Q: A tyrosine on one strand of the target, a lipocalin-like domain-containing protein from Chitinophagaceae, lies against a loop of this 67-residue minibinder.

The target: MKNVFGFLLILLLSNNAHAQRFPADFVGYWKGEINWYQQGKAESKTIPMQLRIRATDTIGQFTWQIIYGDKDTDNRPYVLKPVDTTKGHWVVDERNGIFLDQFWIGNKLSGVFSVNGSTIFNSYWLENGQLYVEYASVPVKPLARTGDGTDSSPFVDSYNIKSIQRGVLKRVP

The starting binder: EGLSEEKMEELLEELIEIFAGRTMGRMVLFFDISDDYGATDEEIDELFEFLQDLMEEIDREEEEEEE

Predicted starting complex, target first:
């Protein structure tokens, strides 16, 4: 009798601990705003944003459709494709020969890609039933190198951050 | 003040290429590049509206080609 209650509590605690399912929990029509934050400016600039994530006819593939502004049109949505889901490795196929690696780590989808002299970090995650989006832009050229190359003071490159974009999207029908 | 006509045209040509490619980072690049040119907030709003209208036209043309 005594061990039955302890066993049931352990089972309940084990069953209450579960991770989000990617991309299944992200499926939906998400709408909100993204804010552009710049160095030295107190106010952000805001742009409407949508993210439409739907299963496709190909098993394991989902749309990753990003729409900005007041328009509801984008005839070439990206496609999210699995690469190695045991490692959380996905790609966003821009359907023009470009593939952007994405990694599901710690209940957040993260990617890093470089274009036009900048490295862009993207993040997508769910929290309290809302989809959070963040981008950071980092010039590929270091801002500074410091240190003197010794064991106690190795050379370190540090980088500028040109801007941060951050948004919260809500699921809509 | 604003951008000269020549600088605005250079900026717009660069941005059109980025938007036509529909890169995932296009809004990051749009803001960063516009800021690098020294565009005013009003000029940025005008550029964005123009680019959105352009993308809508491109989407309409692609729909017609598929039919």
């Amino acid at each position: 009798m005594k061990n039955v209650f302890g066993f049931l509590l352990i089972l309940l605690l084990s069953n209450n601990a579960h991770a989000q399912r990617f991309p299944a929990d992200f499926v939906g029509y998400w709408k909100g705003e993204i804010n552009w934050y710049q160095q030295g400016k107190a106010e952000s600039k805001t742009i409407p944003m949508q993210l439409r994530i739907r299963a496709t006819d190909t098993i394991g593939q989902f749309t990753w459709q990003i729409i900005y502004g007041d328009k509801d049109t984008d005839n070439r949505p990206y496609v999210l494709k699995p690469v190695d889901t045991t490692k959380g490795h996905w790609v966003v196929d821009e359907r023009n020969g470009i593939f952007l690696d994405q990694f599901w780590i710690g209940n957040k989808l993260s990617g890093v890609f470089s274009v036009n002299g900048s490295t862009i970090f993207n993040s997508y995650w769910l929290e309290n039933g809302q989809l959070y989006v963040e981008y950071a832009s980092v010039p590929v050229k270091p801002l500074a190198r410091t240190g003197d190359g010794t064991d106690s003071s190795p050379f370190v490159d540090s980088y500028n951050i040109k801007s941060i974009q951050r948004g919260v999207l809500k699921r809509v029908p | 003040e604003g951008l000269s006509e020549e600088k605005m045209e250079e900026l717009l040509e660069e941005l059109i290429e980025i938007f036509a490619g529909r890169t995932m980072g296009r809004m990051v690049l749009f803001f960063d590049i516009s800021d690098d040119y020294g565009a005013t907030d009003e000029e940025i709003d005008e550029l964005f509206e123009f680019l959105q209208d352009l993308m809508e036209e491109i989407d309409r043309e692609e729909e017609e080609e598929e039919e």

What kind of evidence do we have about them?

A: Every structure here, and every gain, loss or tie, is estimated by computation rather than measured. The tyrosine is the target's Tyr78. Each trial mutates the binder and is compared with the parent sequence, the best design so far.

Q: Binder Glu49, in helix 3, only grazes the target's Lys71. Rate E49I as a modification to binding.

A: Neutral, the prediction says. Ile49 finds no lasting contact, so the position probably contributes little. The parent sequence stays.

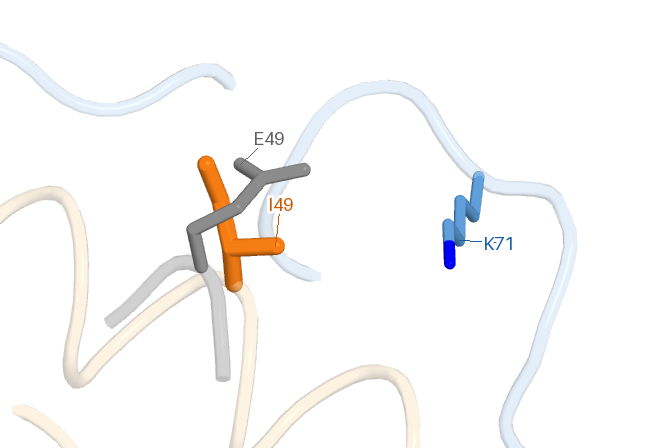
E49I near Lys71, with the old side chain gray, the new one orange and target residues blue. Each close-up shows one of several predicted models, with close polar atoms joined by dashes; the text follows the consensus of the predictions, so the two can differ.

Q: Glu56, also in helix 3, forms a salt bridge with the target's Lys71 and rests against Thr73. With E56V, would the complex be more or less stable?

A: More stable, as modelled, and E56V enters the parent sequence. Valine gives up the salt bridge but stays against target Thr73. A compact nonpolar group may suit the threonine's methyl better than a carboxylate does.

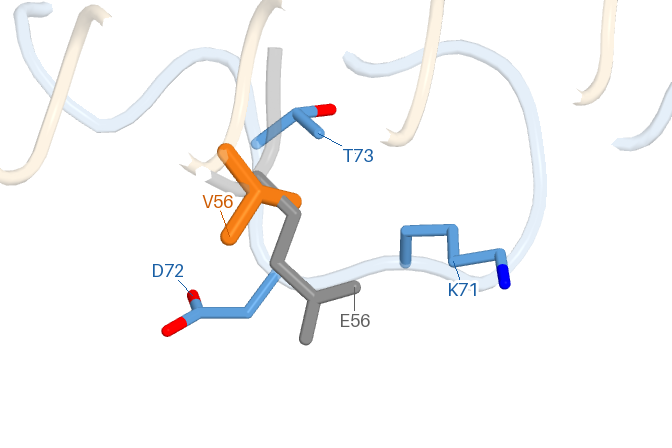
E56V with target Lys71, Asp72 and Thr73.

Q: In helix 2, Leu29 touches the target's Val115 and Asn116; in helix 3, Asp45 pairs with the target's Lys45. Weaker or stronger with L29M/D45E?

A: Predicted weaker, so both are dropped. Met29 keeps the same neighbors, while Glu45 hardly reaches the lysine. The lost salt bridge or methionine's flexibility could be responsible, but the two are not separated.

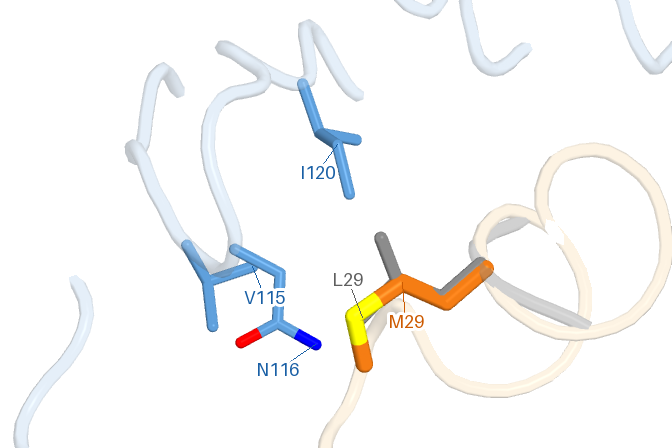
L29M with target Val115, Asn116 and Ile120.

Q: Phe31, in helix 2, lies against the target's Trp36, Lys45 and Ile47. How does F31L rate?

A: Most likely neutral, and it is not kept. Leucine retains only the tryptophan contact, which suggests that covering it with a hydrophobic group is enough.

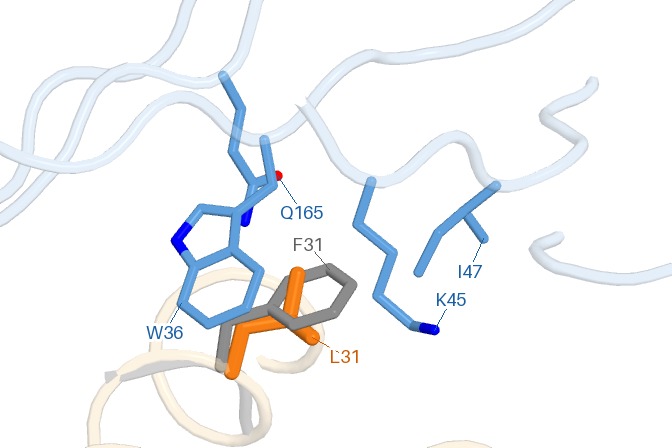
F31L with target Trp36, Lys45, Ile47 and Gln165.

Q: Thr23, in the loop, brushes the target's Tyr78 and Glu94. Met27, in helix 2, touches target Ile47 and Tyr68, and its backbone hydrogen-bonds to Gln165. Would T23H/M27L make the complex more or less stable?

A: More stable in the prediction, and both are carried forward. His23 makes a backbone hydrogen bond to target Tyr78, while Leu27 keeps methionine's contacts and also leans on target Gln165. A better-seated loop or a snugger hydrophobic fit could explain it; neither mutation can take the credit alone.

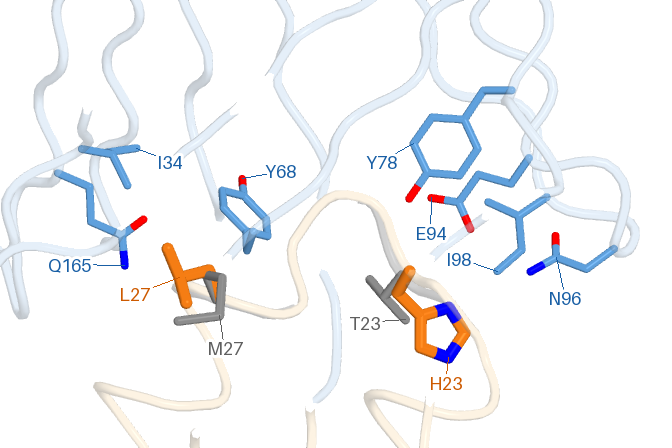
T23H/M27L with target residues including Tyr68, Tyr78, Glu94 and Gln165.

Q: Asp59, in helix 3, hydrogen-bonds to the target's backbone at Asp74 and Asn75. Weaker or stronger with D59N?

A: Neither, by the estimate, so Asp59 stays. Asparagine bonds to the backbone of target Thr73 instead and touches Asn75, apparently an even exchange.

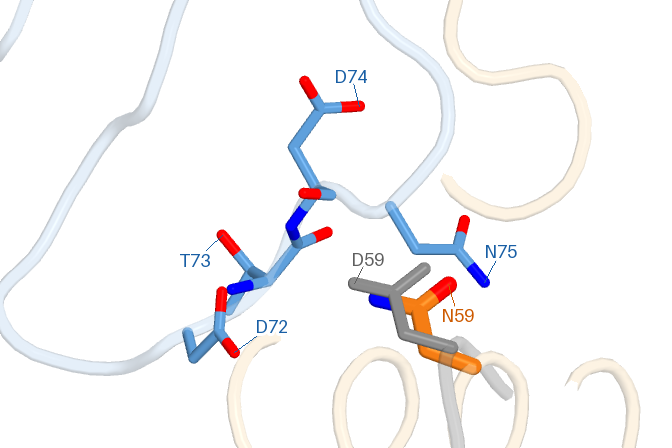
D59N beside target Asp72, Thr73, Asp74 and Asn75.

Q: The loop's Arg22 lies against the target's Arg76, despite their like charges, and its backbone bonds to Tyr78. Rate R22A.

A: Predicted to be very harmful, and rejected. Alanine keeps the backbone bond but loses the arginine contact, and binder Met24 slips off target Tyr78. The long side chain may help position the loop, outweighing any repulsion.

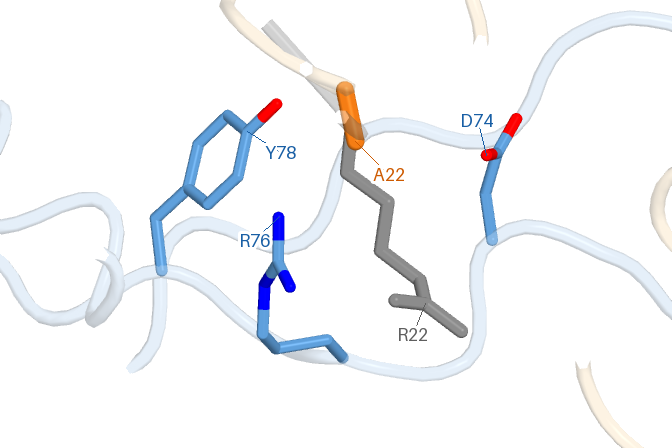
R22A with target Asp74, Arg76 and Tyr78.

Q: Asp36, in helix 2, forms a salt bridge with the target's Lys162. Is the complex more or less stable with D36E?

A: About equally stable, as computed. Glutamate keeps the bridge, so the extra length seems easily accommodated. The parent sequence is unchanged.

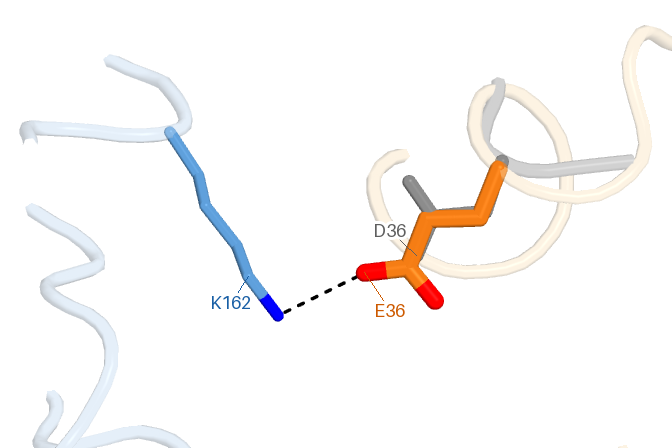
D36E with target Lys162.

Q: Arg26, in helix 2, hydrogen-bonds to the target's Tyr78 and Ile66 backbone, lies on Tyr68 and pairs with Asp74. Weaker or stronger with R26K?

A: Expected to be weaker, so arginine stays. Lysine keeps the packing and the salt bridge but loses the hydrogen bonds. Charge alone seems insufficient: arginine's broad guanidinium group can reach several partners at once.

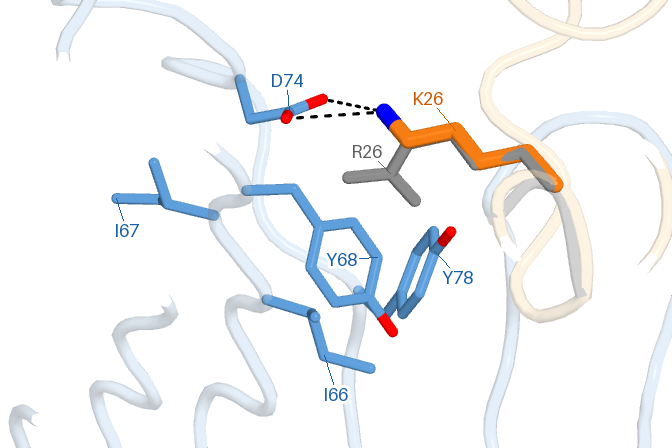
R26K with target residues including Ile66, Tyr68, Asp74 and Tyr78.

Q: Back at Asp36, which pairs with the target's Lys162, how does D36Q rate?

A: Neutral in the model, and not adopted. Glutamine makes no stable contact. Since keeping and losing the salt bridge come out alike, it probably adds little.

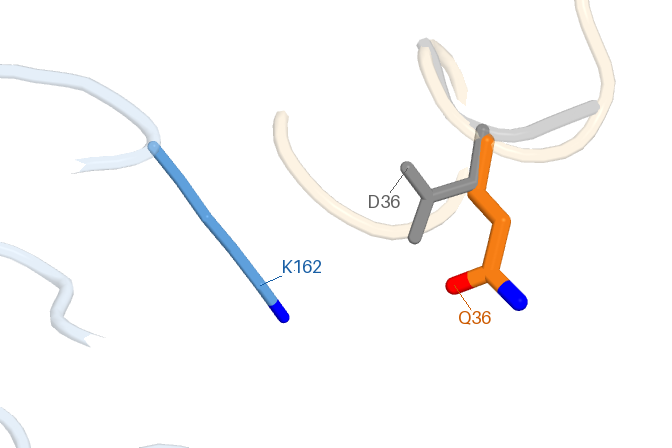
D36Q with target Lys162.

Q: Arg22 still touches the target's Arg76 and bonds to Tyr78 through its backbone. Would R22I leave the complex more or less stable?

A: Much less stable, by prediction, and it is discarded. Isoleucine settles against target Leu100 and Phe113 instead. Binder Met24 leaves target Tyr78, and binder Arg26 loses target Ile66 and Tyr68. As with alanine, the loop seems displaced, and new hydrophobic contacts do not compensate.

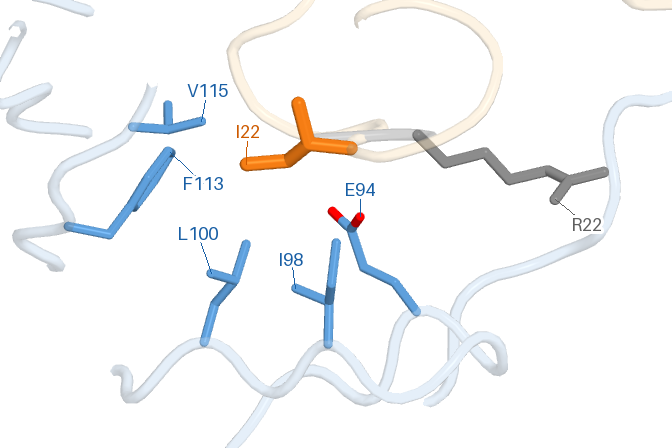
R22I, with the old binder laid onto the new pose, near target Glu94, Ile98, Leu100, Phe113 and Val115.

Q: Met24, in the loop, nestles among the target's Ile66, Tyr78, Leu100 and Tyr124, with backbone bonds to Tyr78 and Glu94. Weaker or stronger with M24S?

A: Predicted far weaker, so methionine stays. The binder can no longer be placed reliably, leaving no new contacts to read. A small polar serine presumably cannot fill that hydrophobic pocket.

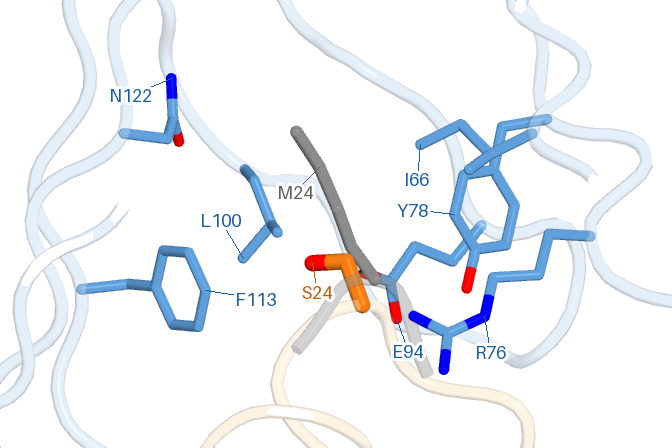
M24S with target residues including Ile66, Tyr78, Leu100 and Phe113.

Q: Met24 occupies that same pocket, while Gln52, in helix 3, touches the target's Gly69 and Lys71 and bonds to the backbone of Asp70 and Lys71. Rate M24E/Q52K.

A: Very harmful, the prediction says, and both are rejected. Again no trustworthy binding arrangement emerges. Burying a charge in the pocket would be costly, consistent with the serine result, but binder Lys52 near target Lys71 could also contribute.

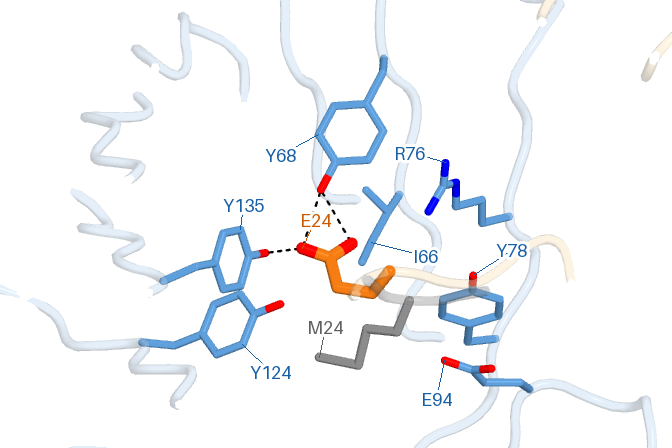
M24E with target residues including Ile66, Tyr78, Glu94 and Tyr124.

Q: Gly21, at the end of helix 1, makes a backbone hydrogen bond to the target's Asn96. More or less stable with G21S?

A: More stable, as modelled, and G21S joins the parent sequence. The bond remains, and binder His23 now nestles against target Glu94, Leu100 and Phe113. Serine adds no contact itself, so it may act indirectly, by restricting the backbone ahead of the loop.

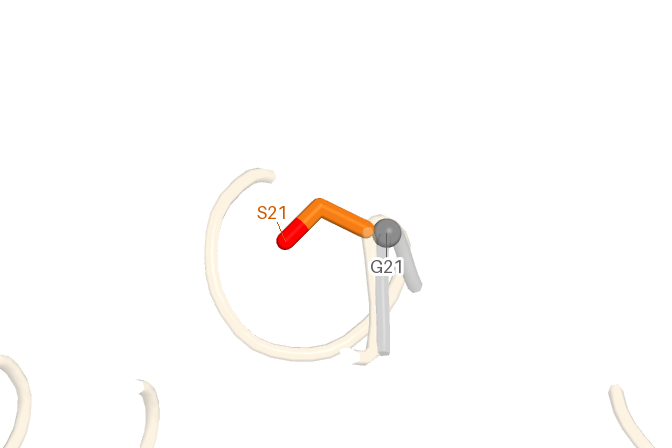
G21S, with no target residue close enough to be drawn.

Q: In helix 3, Phe48 covers the target's Ile47, Tyr68 and Gly69, while Glu62 has no lasting contact. Weaker or stronger with F48L/E62K?

A: Much weaker in the prediction, so neither is kept. Leu48 reaches only target Ile47, and Lys62 finds no steady partner. Losing the ring's coverage is a plausible cause, though this trial cannot divide the blame.

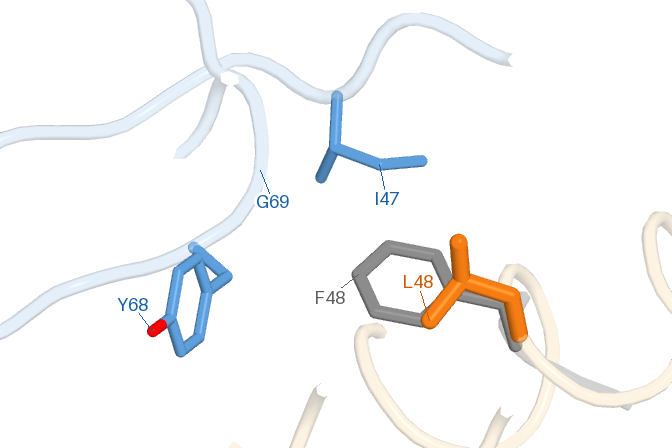
F48L with target Ile47, Tyr68 and Gly69.

Q: How does E62K rate alone, given that Glu62 holds on to nothing on the target?

A: Harmful, most likely, and it is left out. Lys62 now sits near the target's Arg76, so the charge reversal may be unwelcome there. The predicted loss is smaller than with the pair, suggesting that F48L adds harm of its own.

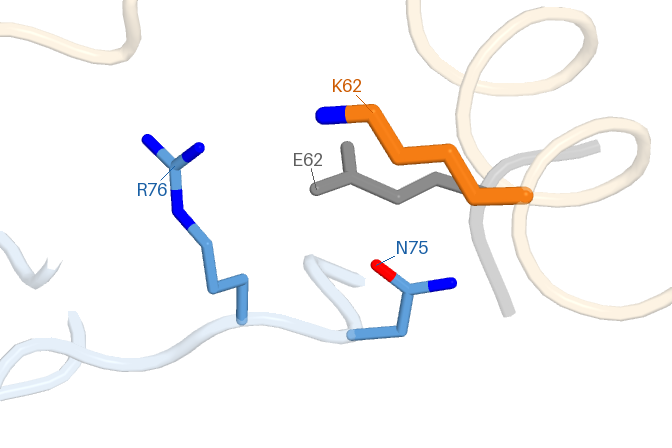
E62K with target Asn75 and Arg76.

Q: Ile44, in helix 3, rests on the target's Trp36 and Lys45. Would I44F make the complex more or less stable?

A: About equally stable, as computed, so isoleucine stays. Phenylalanine touches the same residues, and the target's Lys45 switches its salt bridge from binder Asp45 to binder Asp41. There seems to be room for a ring but no reward for it.

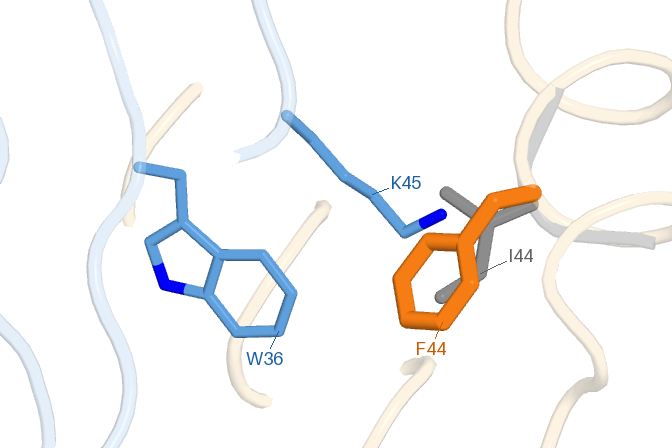
I44F with target Trp36 and Lys45.

Q: Which design comes out best overall?

A: The one carrying G21S/T23H/M27L/E56V. It is predicted to bind far better than the start, with a confidently modelled interface.

Its sequence: EGLSEEKMEELLEELIEIFASRHMGRLVLFFDISDDYGATDEEIDELFEFLQDLMVEIDREEEEEEE

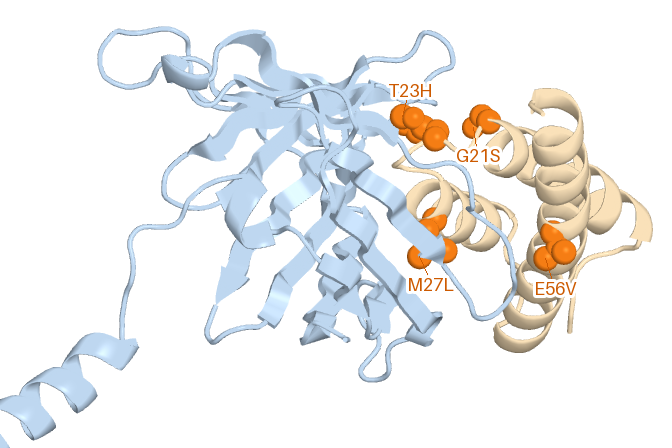
The whole final complex, with the target pale blue, the binder pale orange and side chains that differ from the start as orange spheres.

Q: What does this target want from a binder?

A: The predictions favor a well-seated loop above all. That means a long hydrophobic side chain at binder position 24, reaching the target's Ile66, Tyr78, Leu100 and Phe113, with arginines at binder positions 22 and 26, and serine over glycine at 21. Binder His23 and Leu27 are favored as a pair.

Along helix 3, they favor valine over glutamate at 56, against target Thr73, and probably an aromatic ring at 48, over target Tyr68 and Gly69. Binder positions 31 and 44, beside target Trp36, accept either of the hydrophobic residues tried, while 36, 49 and 59 tolerate the changes made.

The predictions argue against small polar or charged residues at binder position 24, alanine or isoleucine at 22, lysine at 26 or 62, and the L29M/D45E pair. They also give little reason to chase salt bridges to the target's Lys71 or Lys162, since one to each is given up without a predicted penalty.